The target was a DUF2969 domain-containing protein from an unclassified Ligilactobacillus, and the sequence used may be only one domain of it. The binder was a 116-residue nanobody (VHH).

Target sequence: MARKEKNIEIVANEKMDHGTLLTEYVVGKDVIGRVLPVDGAFQAELPDGRQFKLPSEDEAVNALIREYHLHN

Starting nanobody: QVQLQESGGGLVQPGGSLRLSCAASGDTSSIFMMGWYRQSPGKQRELVATIVSEGYIIHVYSVKGRFTISRENAKNAWYLQMNSLKPEDTGVYYCHALLDDGAHSWGQGTQVTVSS

Structure prediction before any mutation:
């Protein structure tokens, strides 16, 4: 059976958490991570508590997607 | 060294539809993320939707179910189908590419106006 190419939809949802604007990334009902500004950069936060700081929002989002892809 | 060219903006009534197109030229094999941002009056540029090369699509919540991003592999092009447009969707829409070396490329912007 040939594999079909499919796209996985991620919904980016802006939220305020204790005065900080952040973006929560969701696949279905599962949060795959959050991205927030930190000191002129962007911090990617995984659901398991790991954190990565990257120079741009796109790179932080990519870190979340890479981790999700590796485990799904 | 990727150049992006948008088309398809315009004036539309609330509830209407538009389709934006982005054509990429240059070193298009280096494009890792391809998408659309918008800038509304008085606000900063914000993500609308993007496609990642591993088959992931991101839509912001405010456009989920109304906007659909897609790509045409043969033409190095991607599209934003915008349905059920609202006045809040008014703004300048930019296509965007993130390259695998970390460089960004932006189109010139196309105006979308949703007003009766």
């Amino acid at each position: 059976m040939a594999r079909k190419e499919k796209n996985i939809e991620i919904v980016a949802n802006e939220k305020m958490d204790h005065g900080t604007l952040l973006t929560e990334y969701v696949v279905g009902k599962d949060v795959i991570g959050r991205v927030l500004p930190v000191d002129g950069a962007f911090q990617a936060e995984l659901p398991d508590g790991r954190q990565f700081k990257l120079p741009s929002e796109d790179e932080a989002v990519n870190a979340l997607i890479r981790e999700y892809h590796l485990h799904n | 060294q990727v150049q992006l060219q948008e088309s398809g903006g315009g004036l539309v009534q609330p509830g209407g539809s538009l389709r934006l197109s982005c054509a990429a030229s240059g070193d298009t094999s280096s494009i890792f993320m391809m998408g659309w941002y918008r800038q509304s009056p008085g606000k900063q540029r914000e993500l609308v939707a993007t496609i990642v090369s591993e088959g992931y699509i991101i839509h912001v919540y405010s456009v989920k179910g109304r906007f659909t991003i897609s790509r045409e592999n043969a033409k190095n092009a991607w599209y934003l189908q915008m349905n059920s447009l609202k006045p809040e969707d008014t703004g300048v829409y930019y296509c965007h590419a993130l390259l695998d070396d970390g460089a960004h490329s932006w189109g010139q912007g196309t105006q979308v106006t949703v007003s009766s």

The site combined a target strand, N7 to N13, with the helical face from D58 to H69 and with Y25 on another strand. The nanobody's CDR2 and adjoining framework paired with the first strand through backbone hydrogen bonds, while side chains from all three CDRs reached the helix. Residues are numbered sequentially along each chain, not by an antibody scheme.

All structures and effects on binding described here were computed, not measured. Each design was made from, and compared with, the best one so far, called the template. Mutations were always in the nanobody.

## Design 1: V52S

V52, in CDR2, only grazed the target's I65. Replacing it with serine was predicted to be highly damaging, and no reliable pose emerged. So light a contact hardly explains this, though valine may also have supported the shape of CDR2.

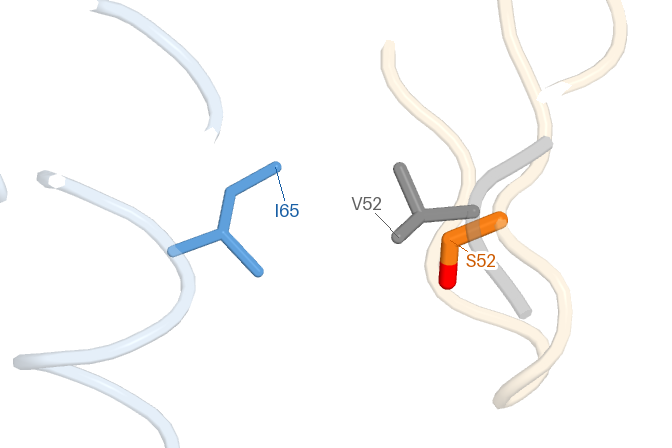
V52S laid onto the template's pose near I65, with the old side chain in gray, the new one in orange and target residues in blue. Only one of the repeated predictions is pictured each time, with dashes for its possible hydrogen bonds; only those that persist from model to model count as bonds in the text.

## Design 2: I57P

I57 of CDR2 rested against the target's N7 and made backbone hydrogen bonds with I8 and I10. With proline here, predicted affinity decreased sharply, and the complex could not be modelled with confidence. Proline has no backbone NH to donate, so it probably broke the strand pairing.

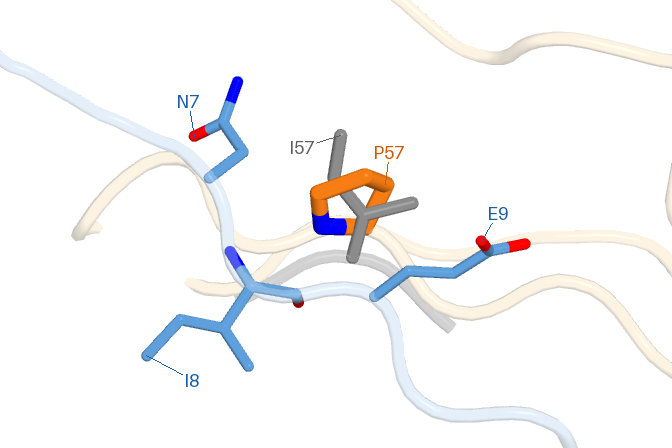
I57P superimposed on the template's pose, beside target residues N7, I8 and E9.

## Design 3: G55V

G55, also in CDR2, held the target's I8 through a backbone hydrogen bond alone. The valine variant was predicted to bind better and became the template.

V55 kept that bond and added side-chain packing against I8, a hydrophobic contact that likely explains the gain. Elsewhere, the nanobody's I57 came to lie against the target's E9, while H59 lost its hydrogen bond to E9 and K64 its salt bridge.

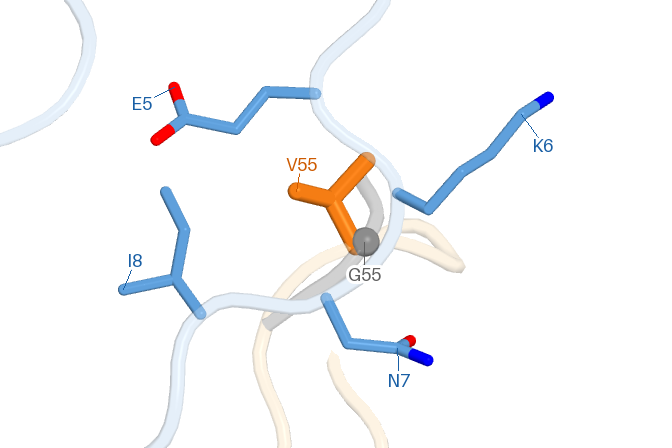
G55V with target residues E5, K6, N7 and I8.

## Design 4: E54I

The neighboring E54 only brushed the target's N7. Predicted binding was much weaker with isoleucine in its place. I54 touched N7 just as lightly, and the nanobody's V55 no longer packed against I8. These small shifts do not account for so large an effect.

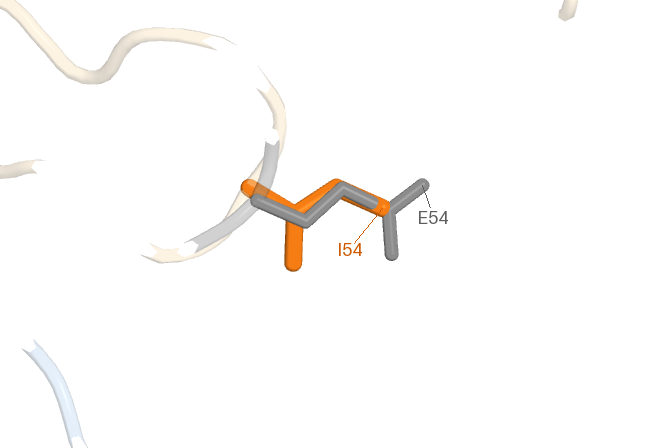
E54I, with no target residue close enough to be drawn.

## Design 5: Y56M and I57N

Y56 of CDR2 lay between the target's strand and helix, contacting I8, I10, I65, Y68 and H69 and hydrogen bonding to H69. I57 touched N7 and E9 and paired with the backbone of I8 and I10. Together, the mutations were predicted to be very harmful.

The nanobody adopted a different pose. M56 still reached I8, Y68 and H69, but lost I10, I65 and the hydrogen bond. N57 touched N7, hydrogen bonded to E5 and paired with K6 and I8, suggesting that the strands had slipped out of register. Neither mutation could be blamed alone.

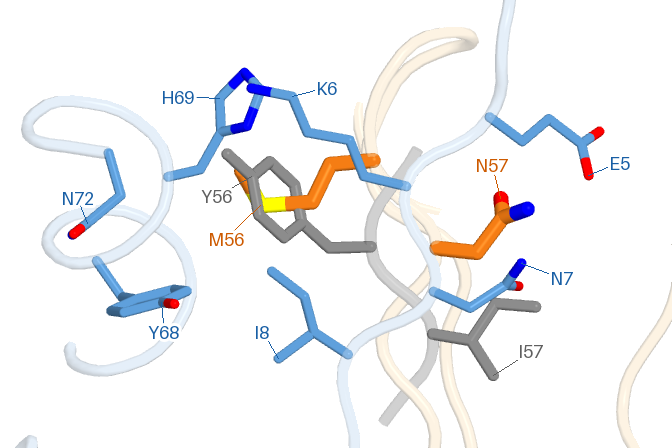
Y56M and I57N, with the old binder laid onto the new pose, among target residues E5, K6, N7, I8, Y68, H69 and N72.

## Design 6: I58F

I58, in CDR2, sat against the target's I10 and Y25. With phenylalanine, the nanobody was predicted to bind far worse and found no dependable pose. The rigid ring was probably too large for this hydrophobic recess.

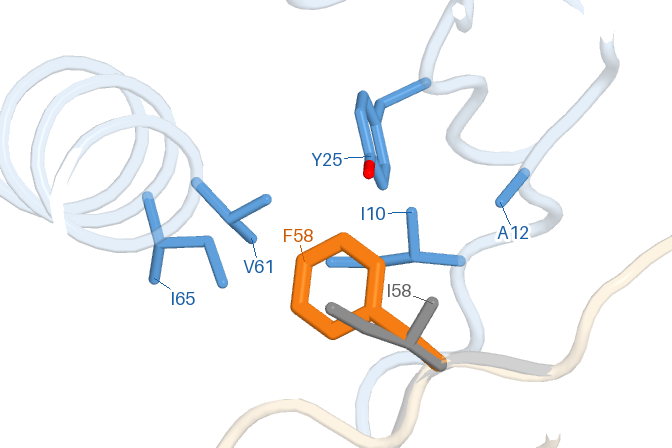
I58F placed on the template's pose among target residues I10, A12, Y25, V61 and I65.

## Design 7: H59Y and H104Q

H59 of CDR2 made backbone hydrogen bonds with the target's I10 and A12, while H104 of CDR3 packed against and hydrogen bonded to D58. Predicted affinity increased, and the double mutant replaced the template.

Y59 preserved the backbone bonds and packed against E9, which the nanobody's I57 no longer did. Q104 made only glancing contact with S56 and D58. The tyrosine's added packing is a plausible cause, but the mutations were never tried separately.

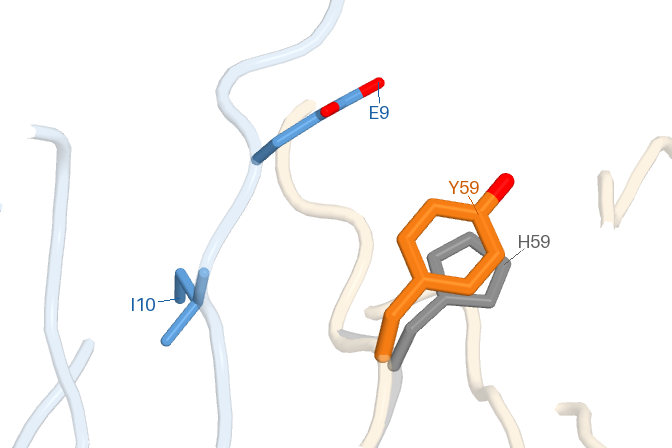
H59Y beside target residues E9 and I10.

## Design 8: I58L

In this template, I58 contacted the target's I65 as well as I10 and Y25. Exchanging it for its isomer leucine was predicted to be severely damaging. L58 retained I10 and Y25 but missed I65. The recess apparently depended on side-chain shape as well as hydrophobicity.

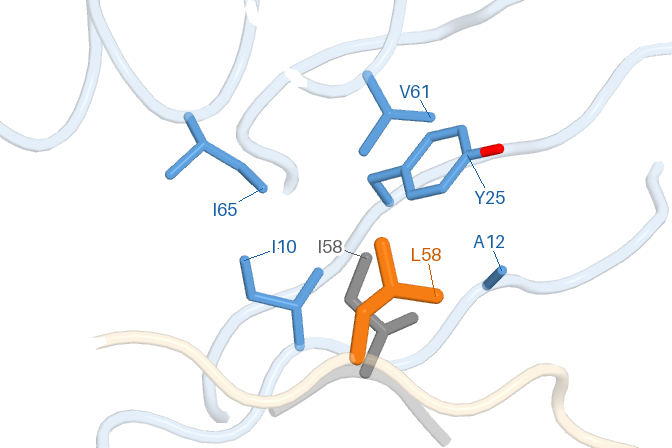
I58L among target residues I10, A12, Y25, V61 and I65.

## Design 9: Y56Q

Glutamine replaced the tyrosine that packed among the target's I8, I10, I65, Y68 and H69 and hydrogen bonded to H69. Predicted binding was far weaker, with no trustworthy pose. Glutamine can form hydrogen bonds, but it presumably could not stand in for a broad ring in these largely nonpolar surroundings.

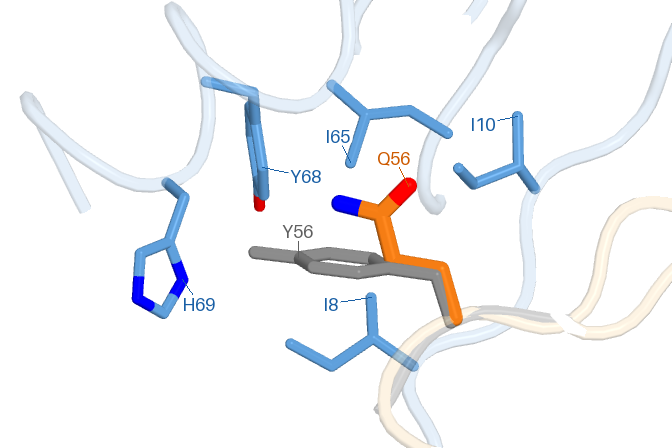
Y56Q overlaid on the template's pose with target residues I8, I10, I65, Y68 and H69.

## Design 10: F32E

F32, in CDR1, leaned on N62 of the target's helix. Glutamate was predicted to be advantageous and was carried forward. E32 formed a hydrogen bond with N62, whose polar amide probably suited a carboxylate better than a phenyl ring.

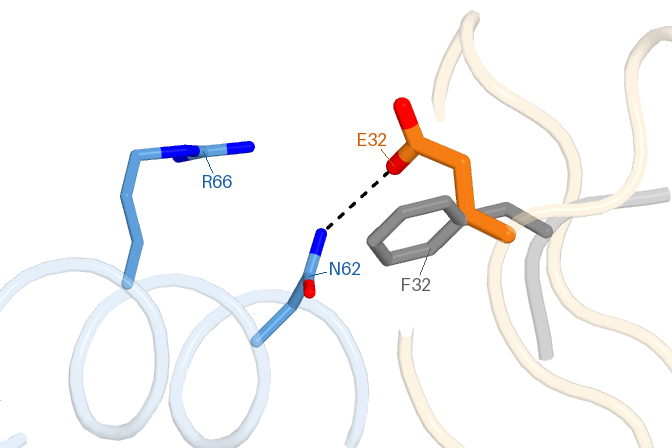
F32E near target residues N62 and R66.

## Design 11: V52Y

By this point, V52 packed against the target's I65. Introducing tyrosine caused a large decrease in predicted affinity. Y52 contacted both N62 and I65, but the nanobody's M33 lost its packing on D58. The ring may have crowded the helix; with serine also faring badly, this position seemed to need a compact hydrophobic residue.

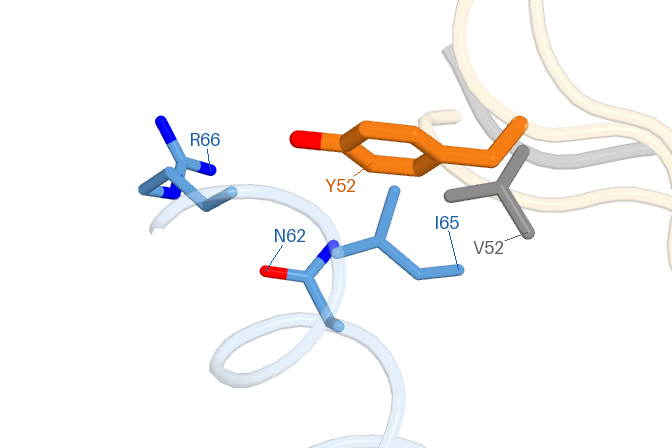
V52Y beside target residues N62, I65 and R66.

## Design 12: L98F

L98, in CDR3, lay across the target's D58, E59 and N62. Phenylalanine was predicted to be tolerated, with little change, and the template was kept. F98 retained D58 and E59 but lost N62, while the nanobody's M33 gained contact with V61. The loss and gain may have balanced.

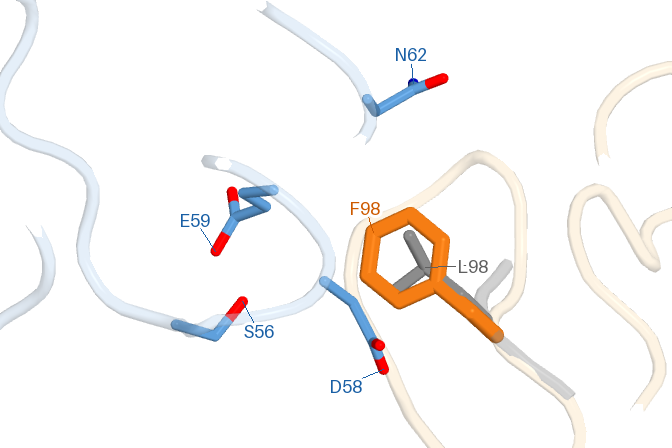
L98F with target residues S56, D58, E59 and N62.

## Design 13: I57K

I57 still touched the target's N7 and paired with the backbone of I8 and I10. Lysine left predicted binding essentially unchanged and was not adopted. K57 made all the same contacts, suggesting that this position worked mainly through its backbone.

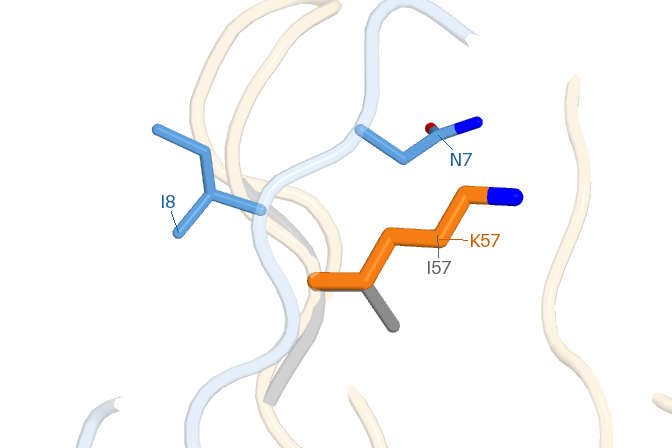
I57K next to target residues N7 and I8.

## Design 14: E32L and I58T

E32 hydrogen bonded to the target's N62, and I58 packed against I10, Y25 and I65. The double mutant was predicted to bind worse. L32 could not make the hydrogen bond and scarcely reached N62, while the smaller, more polar T58 kept I10 and Y25 but lost I65. Either loss, or both, could have been responsible.

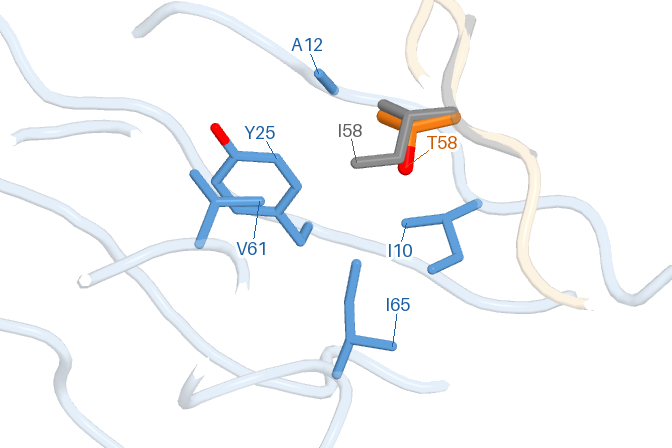
I58T among target residues I10, A12, Y25, V61 and I65.

## Design 15: Y56R

Y56, still bridging the target's I8 and I10 to I65, Y68 and H69, was changed to arginine. This was predicted to be very harmful, and the pose became uncertain. A flexible, charged side chain was likely a poor match for the hydrophobic cleft that the ring had filled.

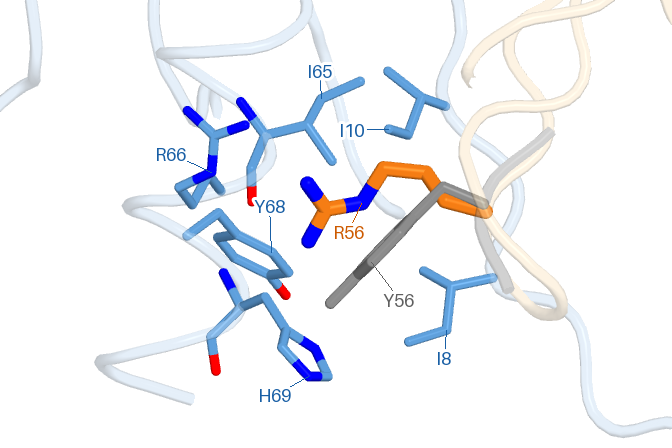
Y56R laid onto the template's pose with target residues I8, I10, I65, R66, Y68 and H69.

## Design 16: I57F

Phenylalanine took the place of I57, which contacted the target's N7 and the backbone of I8 and I10. The mutation was predicted to be harmless but no improvement, so the template stayed. F57 preserved those contacts, although the nanobody's V55 lost its packing on I8. As with lysine, intact strand pairing seemed to matter more than the side chain.

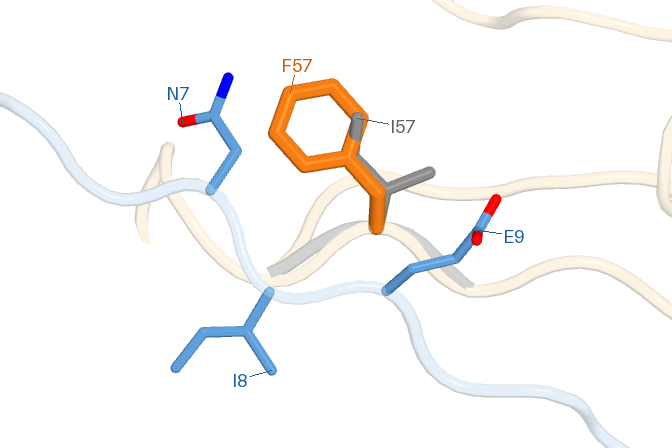
I57F beside target residues N7, I8 and E9.

## The best design

Design 10 was the best overall, carrying F32E, G55V, H59Y and H104Q. It was predicted to bind much better than the starting nanobody, and its interface was modelled with confidence.

Its sequence: QVQLQESGGGLVQPGGSLRLSCAASGDTSSIEMMGWYRQSPGKQRELVATIVSEVYIIYVYSVKGRFTISRENAKNAWYLQMNSLKPEDTGVYYCHALLDDGAQSWGQGTQVTVSS

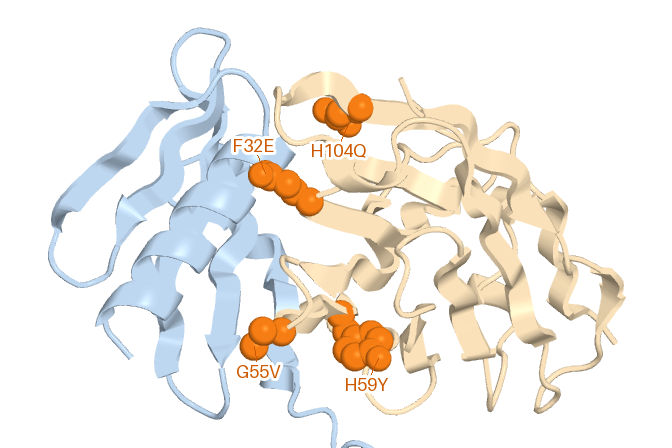
The whole final complex, with the target in pale blue, the nanobody in pale orange and side chains that differ from the start as orange spheres.

## What this target wants

The predictions favored a binder that paired with the target's strand at I8, I10 and A12, using positions 55, 57, 59 and 61. Valine at 55 added useful packing on I8. Tyrosine at 59 covered E9, though it was only assessed together with Q104. Position 57 accepted isoleucine, lysine or phenylalanine, but not proline.

Between strand and helix, the predictions favored a close hydrophobic fit: tyrosine at 56, reaching from I8 and I10 to I65, Y68 and H69; isoleucine at 58, against I10, Y25 and I65; and valine at 52, against I65. On the helix's polar stretch, they preferred glutamate at 32 for N62 and allowed leucine or phenylalanine at 98.

The changes they disfavored were a blocked backbone NH at 57, loss of the ring at 56, altered size or branching at 52 and 58, and, for unclear reasons, isoleucine in place of glutamate at 54.